A proline in the loop between a helix and a strand sits at the heart of this site on a glycosyltransferase family 2 protein from Porphyromonas somerae. The binder is a nanobody. Every structure and every change in binding here comes from computation, not experiment.

Target: MVKSTNRMNTTKLLSIIIPAYNVAPYIGKCLDSCLNQDIPHEHYEIIVVDDGSKDDTALVVKQYCNEYPNISYHYQETVAHSSLGVLV

Starting nanobody: QVKLQESGGGLVQPGESLTLSCAVSVRGESIKTMGWYRQAPGKQREMVASITDGGSTKYLDSVKGRFTVSRDNTKNTVKLQMNSLKPEDTAIYYCNAAFETEYTVTHYWGQGTQVTVSS

Backbone model:
């Protein structure tokens, strides 16, 4: 694909990938900061990769996904330290 | 892959009605939330209406009482009935579908359909 994304009609300028592990108390502030960009939300995406959290990280992030459709959430079990994509 | 196809946009006079429709092509998957967003020139994209698989709806305050969202879960379609249209409703309207599993939340978008209410 030359200039499109799988999820939107517009060309994405930026993908912000957030690896997360047991960060329920902090992830909301992190997402607020990412959402406060000088770019319209439809031109970038925020991808949270949950690396096997045991706390309420998923709950908090999913609430953001419901409000901000440029945020996606992906859970994976911790298999390798730096796995940022969906491998399994 | 998930594909959304909007229809129903056009040019209308103030006070007239339009019905937007969006079909979501999926096989055997259930869509958690379907909805409509709009973007006027120079403005950020805003949620207009949404409806969950259980039938719960949300509306932008400025369209409450004029717009009605509905969905057909057997056809995976979402519709927006827009009554009493005003020039301020002029925008590109985008369909959105949210897929949620225990492990993921992902949003998919259509290409948009233009609605123009003449002044």
């Amino acid at each position: 694909m030359v200039k499109s994304t799988n999820r939107m009609n517009t060309t994405k300028l930026l993908s912000i990938i957030i690896p997360a592990y047991n960060v329920a108390p902090y992830i909301g502030k992190c997402l607020d900061s990412c959402l406060n960009q000088d770019i319209p939300h439809e031109h970038y995406e925020i991808i949270v990769v949950d690396d096997g959290s045991k706390d309420d990280t998923a709950l908090v992030v999913k609430q953001y996904c419901n409000e901000y459709p440029n945020i996606s959430y992906h859970y994976q079990e911790t298999v390798a330290h730096s796995s940022l994509g969906v491998l399994v | 892959q998930v594909k959304l196809q909007e229809s129903g946009g056009g040019l209308v006079q103030p006070g007239e009605s339009l019905t937007l429709s969006c079909a979501v092509s999926v096989r055997g998957e259930s869509i958690k939330t379907m909805g409509w967003y709009r973007q006027a020139p120079g403005k950020q994209r805003e949620m207009v209406a949404s409806i969950t698989d259980g039938g719960s709806t949300k509306y932008l305050d400025s369209v409450k009482g004029r717009f009605t969202v509905s969905r057909d879960n057997t056809k995976n379609t979402v519709k927006l009935q827009m009554n009493s249209l005003k020039p301020e409703d002029t925008a590109i309207y985008y369909c959105n579908a949210a897929f949620e599993t225990e492990y993921t939340v992902t949003h998919y978008w259509g290409q948009g359909t233009q609605v123009t209410v003449s002044s």

Numbering runs sequentially along each chain, not by an antibody scheme. The nanobody's Tyr37, His107 and Trp109 surround that proline, Pro69, while its CDR3 loop pairs with the target's strand at Tyr73 and Tyr75 and reaches the helix at Lys62 and Cys65. Substitutions are always in the nanobody, and each mutant is built on and compared with the current lead, initially the starting design.

## Mutant 1

Thr57 in CDR2 has no lasting contact with the target. How does isoleucine in place of Thr57 affect the bound state?

Result: Its predicted stability is about the same, and the lead stands. Isoleucine finds no partner either. Neighbouring Lys58 loses its salt bridge to the target's Glu67, suggesting that this pairing is dispensable.

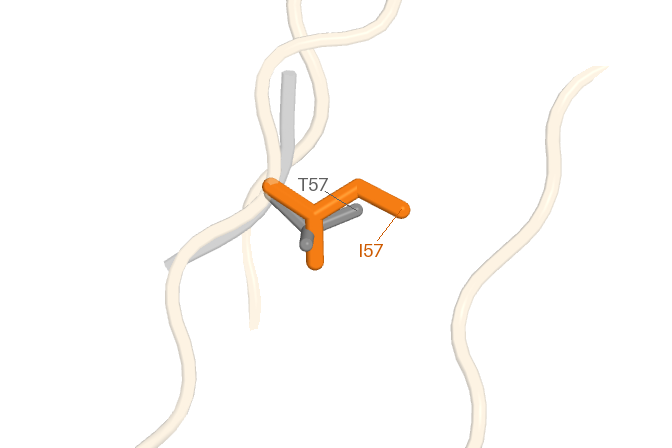
Isoleucine in place of Thr57, with the old side chain gray, the new one orange and no target residue (blue in close-ups) near enough to draw. Only one of the repeated predictions is pictured each time, with dashes for its possible hydrogen bonds; the description keeps to bonds found in a majority of the models.

## Mutant 2

Lys58 pairs with the target's Glu67, and Tyr103 in CDR3 lies against its Tyr75, their backbones hydrogen-bonded. Is glutamine in place of Lys58, with leucine in place of Tyr103, a downgrade?

Result: Yes, a large predicted downgrade. No reliable binding arrangement emerges. Losing the charge, the aromatic ring or both could be responsible.

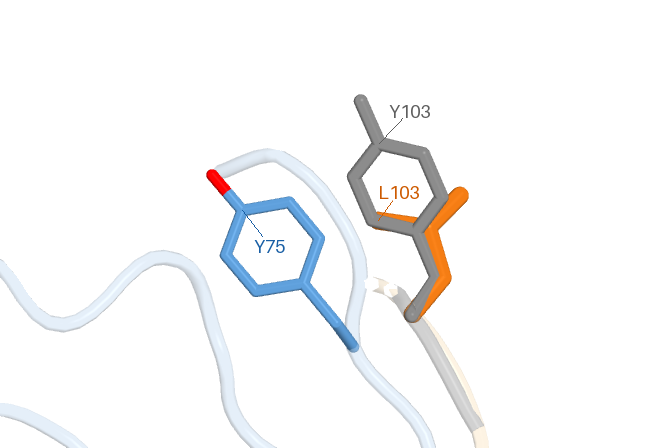
Leucine in place of Tyr103, beside the target's Tyr75.

## Mutant 3

In CDR3, Glu102 hydrogen-bonds through its backbone to the target's Lys62, and Thr106 grazes its His74. Does arginine in place of both Glu102 and Thr106 reduce affinity?

Result: Yes, predicted affinity falls sharply, and the nanobody cannot be placed with confidence. Added positive charge near Lys62 may be repelled.

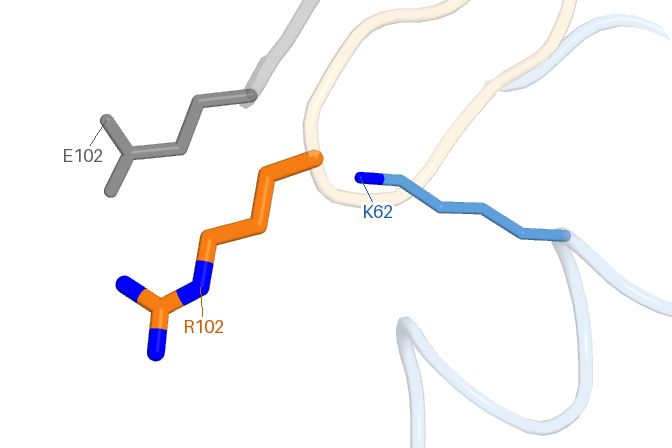
Arginine in place of Glu102, overlaid on the lead's pose near the target's Lys62.

## Mutant 4

Glu102 and Tyr103 meet the target's Lys62 and Tyr75, while Thr104 brushes its Tyr73 and His74. With leucine in place of both Glu102 and Tyr103, and isoleucine in place of Thr104, does binding go down?

Result: Yes, it is predicted to drop. The nanobody docks differently, with Ile104 against the target's Ile18, Leu103 just reaching its Pro19 and Leu102 free. Three greasy side chains in a row may favour a different hydrophobic patch.

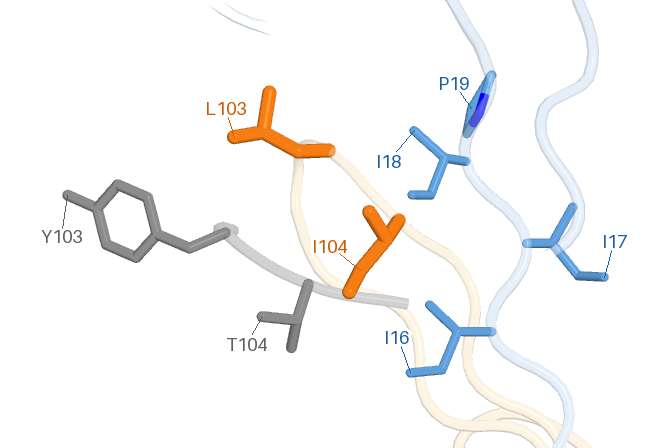
Leucine in place of Tyr103 and isoleucine in place of Thr104, with the old binder overlaid on the new pose by the target's Ile16, Ile17, Ile18 and Pro19.

## Mutant 5

Thr101 in CDR3 makes a backbone hydrogen bond to the target's Lys62. Does serine in place of Thr101 weaken or strengthen the grip?

Result: It weakens the modelled grip. The bond survives, and the nanobody's Tyr94 gains contact with the target's Asn9, so the contacts do not explain the loss.

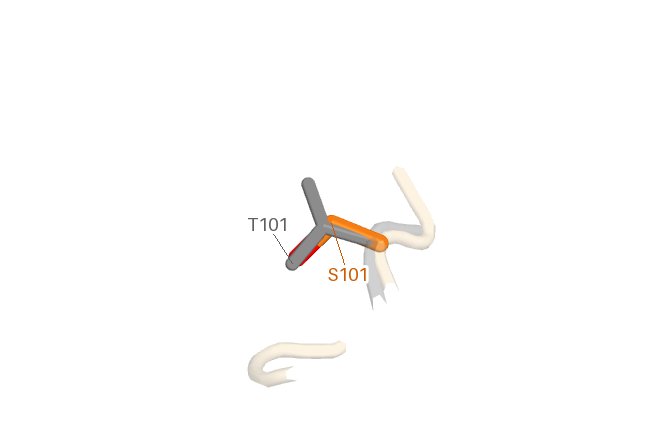
Serine in place of Thr101, with no target residue close enough to draw.

## Mutant 6

Glu102 bonds to the target's Lys62, Thr104 skims the strand, and Tyr108 in CDR3 has no regular partner. Are tyrosine in place of Glu102, valine in place of Thr104 and threonine in place of Tyr108 together a gain or a loss?

Result: Seemingly a loss of predicted binding. Without a dependable model of the complex, the cause stays open.

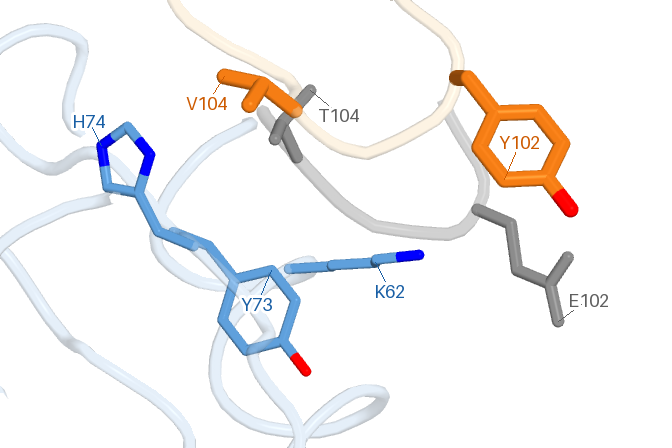
Tyrosine in place of Glu102 and valine in place of Thr104, overlaid on the lead's pose near the target's Lys62, Tyr73 and His74.

## Mutant 7

Phe99 in CDR3 makes no sustained target contact. What does valine in place of Phe99 do to the bound state?

Result: It is predicted to be stabilised, and this becomes the current lead. Valine makes no contact itself, but Thr104 settles against the target's His74 and framework Arg45 gains a backbone hydrogen bond to its Glu42, while Glu102 releases Lys62. The smaller residue may help the loop seat itself.

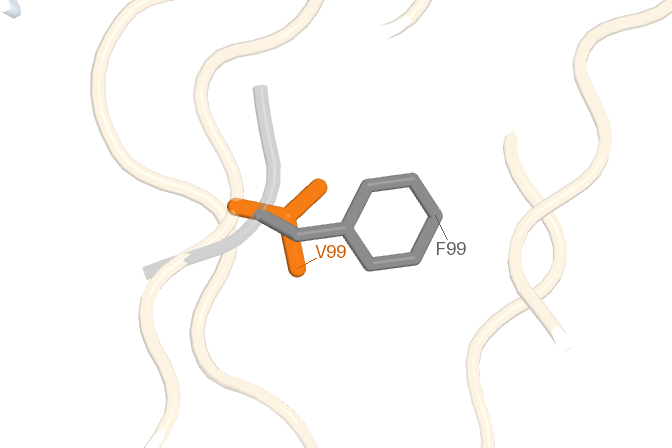
Valine in place of Phe99, with no target residue close enough to draw.

## Mutant 8

Ala98 in CDR3 grazes the target's Asn66, Thr104 rests on its His74, and Val105 touches Lys62, Cys65 and Tyr73. Would histidine in place of Ala98, with tryptophan in place of both Thr104 and Val105, be a step down?

Result: Yes, a steep one by prediction. His98 hydrogen-bonds to Asn66 and Trp104 to His74, but the nanobody shifts, Trp105 misses Cys65, and the nanobody's Glu100 loses a salt bridge to Lys62. So much added bulk probably displaces the loop.

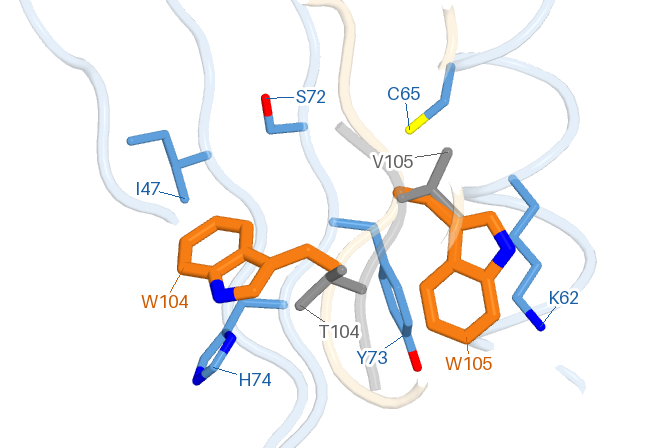
Tryptophan in place of Val105 and Thr104, among the target's Ile47, Lys62, Cys65, Ser72, Tyr73 and His74.

## Mutant 9

Thr33 in CDR1 sits against the target's Asn66. Does isoleucine in place of Thr33 lower affinity?

Result: Yes, computed affinity falls. The contact remains, but a larger, wholly nonpolar side chain may suit asparagine's amide less well.

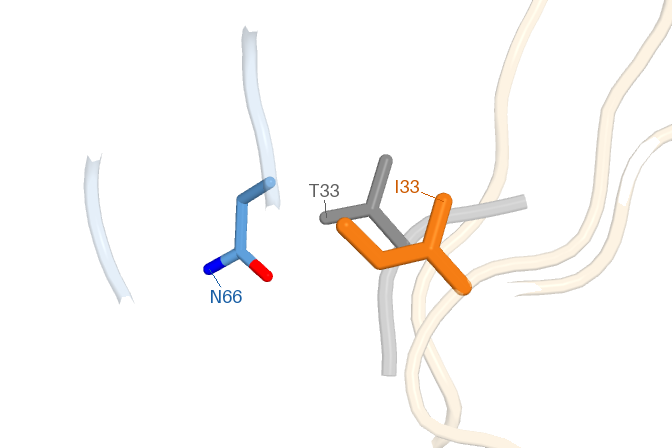
Isoleucine in place of Thr33, beside the target's Asn66.

## Mutant 10

Thr104 rests on the target's His74, and Thr106 lightly touches its Ser72. With valine in place of Thr104 and arginine in place of Thr106, does binding drop?

Result: Yes, it is expected to drop heavily, and no trustworthy pose appears. Both hydroxyls go, and the long arginine may crowd the strand pairing.

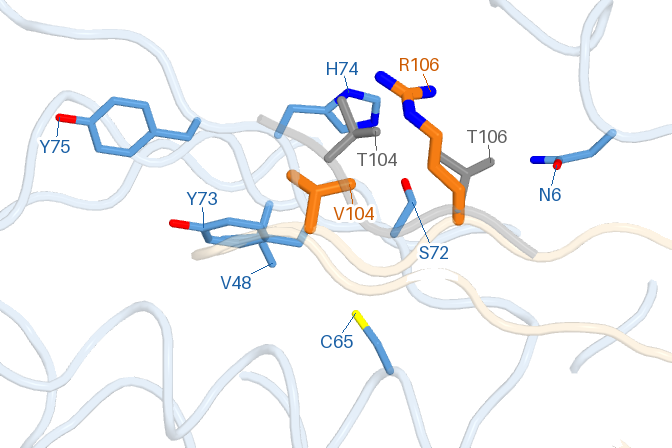
Valine in place of Thr104 and arginine in place of Thr106, overlaid on the lead's pose by target residues including Ser72, Tyr73 and His74.

## Mutant 11

His107 in CDR3 hydrogen-bonds to the backbone of the target's Cys65 and leans on its Pro69. Does phenylalanine in place of His107 loosen or tighten the grip?

Result: It greatly loosens the predicted grip, leaving the placement uncertain. Phenylalanine offers a ring but no side-chain hydrogen bond, which suggests that histidine's bond is an anchor.

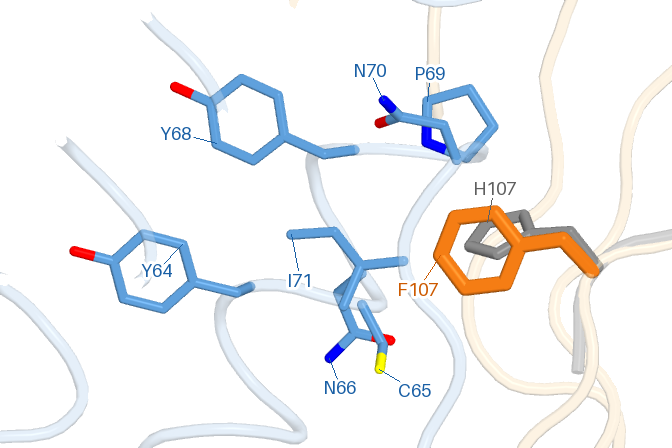
Phenylalanine in place of His107, overlaid on the lead's pose near target residues including Cys65 and Pro69.

## Mutant 12

Glu29 in CDR1 has no stable target contact, and Ala98 only skims the target's Asn66. Is leucine in place of Glu29, with phenylalanine in place of Ala98, a gain or a loss?

Result: Apparently a loss in computed binding. Leu29 stays free, while Phe98 presses on Cys65 and Asn66. The rigid ring may fit poorly, or the lost charge may matter.

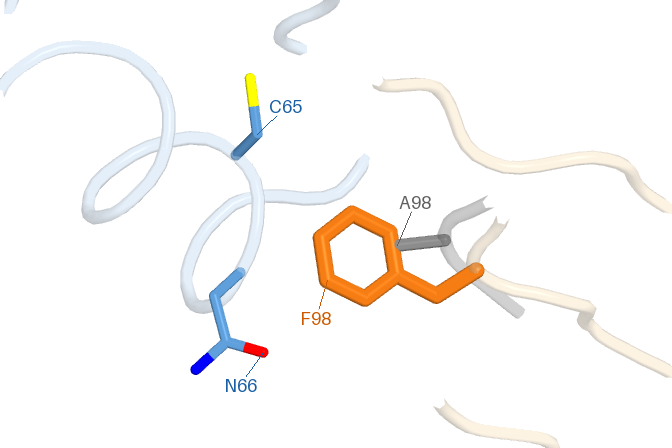
Phenylalanine in place of Ala98, beside the target's Cys65 and Asn66.

## Mutant 13

Tyr103 lies against the target's Tyr75 and pairs with its backbone. How does histidine in place of Tyr103 affect the bound state?

Result: It is essentially unaltered in the prediction, so the lead stays. Histidine keeps both interactions, suggesting that another flat ring can serve. Elsewhere, Glu100 gains packing with the target's Lys62 and Thr104 loses it with His74.

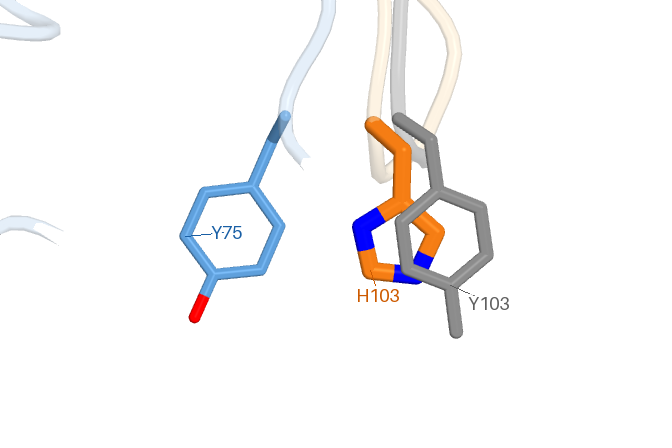
Histidine in place of Tyr103, beside the target's Tyr75.

## Mutant 14

Thr33 contacts the target's Asn66, while Tyr108 has no settled partner. Is serine in place of Thr33, with asparagine in place of Tyr108, a downgrade?

Result: Yes, a predicted downgrade. Ser33 scarcely reaches Asn66, and Asn108 stays free. Threonine may be the best-sized residue tried at 33, though position 108 could contribute.

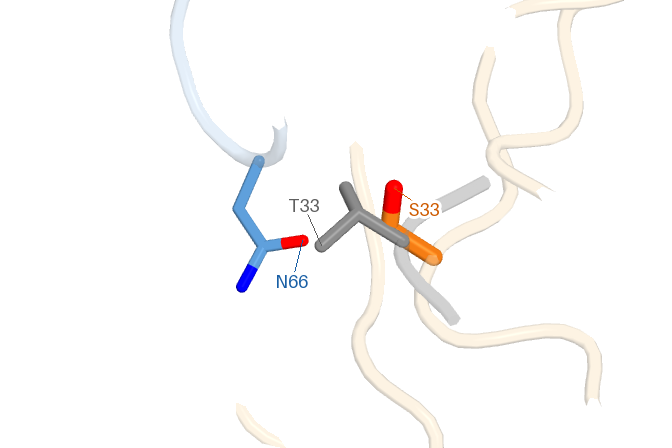
Serine in place of Thr33, beside the target's Asn66.

## Mutant 15

Ala98 grazes the target's Asn66, and neither Thr57 nor Thr101 now holds a target contact. Do isoleucine in place of Thr57, leucine in place of Ala98 and serine in place of Thr101 reduce affinity?

Result: No, they raise predicted affinity, and all three enter the current lead. Leu98 nestles against Cys65 and Asn66, Ile57 and Ser101 stay free, and Thr106 closes on the target's Ser72. Leucine plausibly fills a gap more comfortably than a ring, but it is never tested alone.

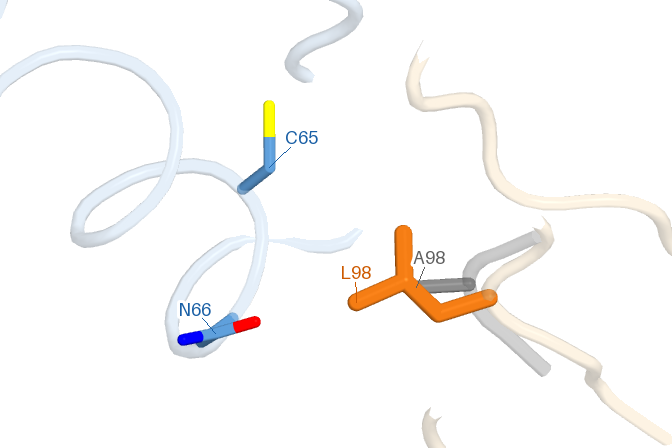
Leucine in place of Ala98, beside the target's Cys65 and Asn66.

## Mutant 16

Glu100 in CDR3 forms a salt bridge with the target's Lys62, and Thr106 touches its Arg7 and Ser72. With glycine in place of Glu100 and alanine in place of Thr106, does binding go down?

Result: Yes, predicted binding plunges, with no convincing docked arrangement. Lost charge pairing, reduced packing and a floppier loop could each contribute.

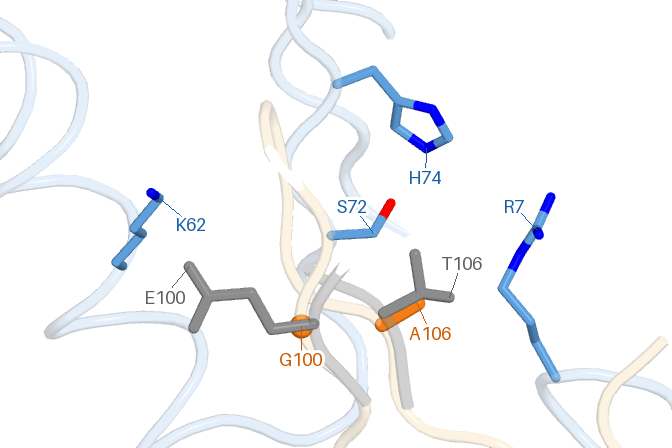
Alanine in place of Thr106 and glycine in place of Glu100, overlaid on the lead's pose near the target's Arg7, Lys62, Ser72 and His74.

## Mutant 17

Asn96 in CDR3 brushes the target's Pro69, Glu100 pairs with its Lys62, and Tyr103 with its Tyr75. Do phenylalanine in place of Asn96, aspartate in place of Glu100 and asparagine in place of Tyr103 weaken or strengthen the grip?

Result: They weaken the modelled grip. Asn103 holds Tyr75 and adds a backbone hydrogen bond to His74, but Phe96 finds no partner and Asp100 hardly reaches Lys62, perhaps being too short. The nanobody shifts, breaking His107's bond to Cys65 and Thr104's contact with His74.

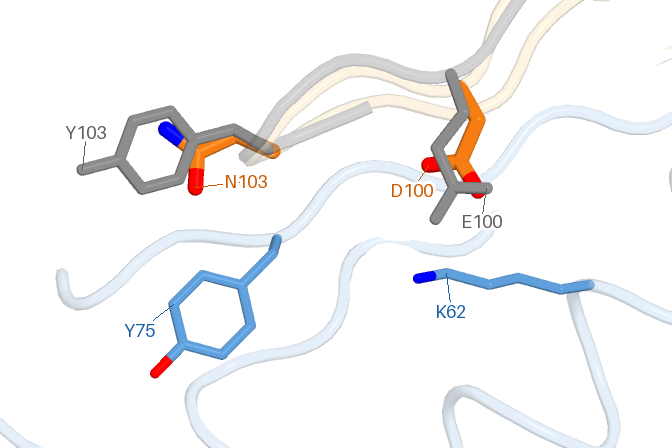
Asparagine in place of Tyr103 and aspartate in place of Glu100, near the target's Lys62 and Tyr75.

## Mutant 18

Val105 touches the target's Lys62, Cys65 and Tyr73, pairing with Tyr73's backbone, while Tyr108 remains free. Is tyrosine in place of Val105, with leucine in place of Tyr108, a gain or a loss?

Result: Seemingly a gain in predicted binding, and both join the current lead. Tyr105 keeps valine's contacts and adds a hydrogen bond to the target's Asn66, while Leu108 has no steady contact. The hydroxyl's reach is a likely reason, though the substitutions are not separated.

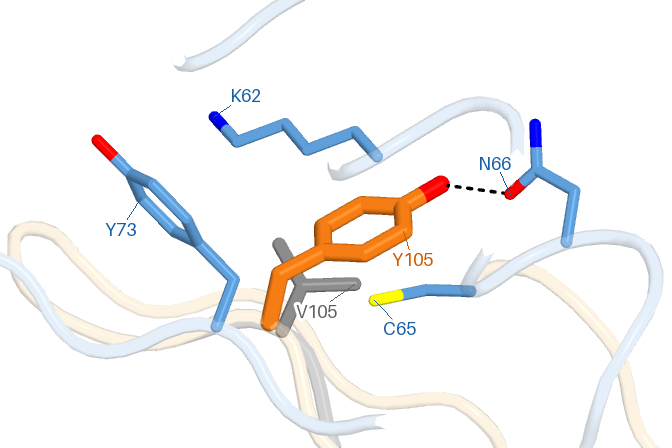
Tyrosine in place of Val105, among the target's Lys62, Cys65, Asn66 and Tyr73.

## What the target wants

The best design overall is mutant 18, carrying Ile57, Leu98, Val99, Ser101, Tyr105 and Leu108. It is predicted to bind far better than the start, with a confidently modelled interface.

Final nanobody: QVKLQESGGGLVQPGESLTLSCAVSVRGESIKTMGWYRQAPGKQREMVASITDGGSIKYLDSVKGRFTVSRDNTKNTVKLQMNSLKPEDTAIYYCNALVESEYTYTHLWGQGTQVTVSS

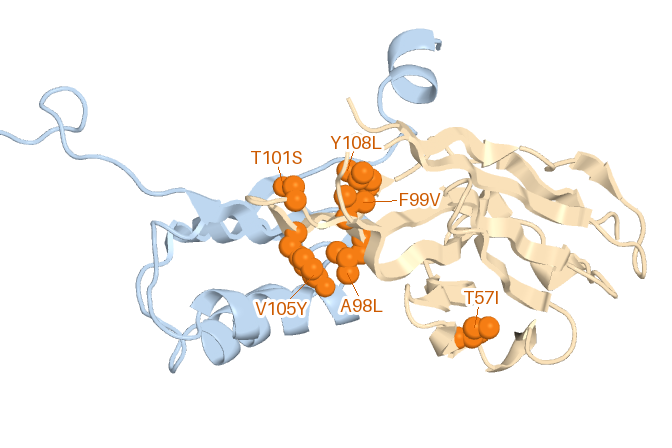
The final complex, with the target pale blue, the nanobody pale orange and side chains that differ from the start as orange spheres.

The predictions favour a CDR3 that pairs with the target's strand while reaching across to its helix. Along the strand, that means tyrosine or histidine at binder position 103 against Tyr75, and small, polar threonines at 104 and 106 by His74 and Ser72. At the helix, they favour Glu100 for the target's Lys62, a medium aliphatic Leu98 for Cys65 and Asn66, and Tyr105 for both packing and hydrogen bonding. Much of this rests on combined substitutions.

Single substitutions support keeping the binder's His107, which bonds to the target's Cys65 backbone, keeping Thr33, and choosing valine over phenylalanine at 99. The framework, never varied, supplies Tyr37 and Trp109 for the target's Pro69, and Gln39 and Arg45 for its Glu42.

The predictions argue against arginines at 102 and 106, a greasy run from 102 to 104, several bulky rings added at once, and shortening Glu100. Extra contacts appear to help only when the loop keeps its seat.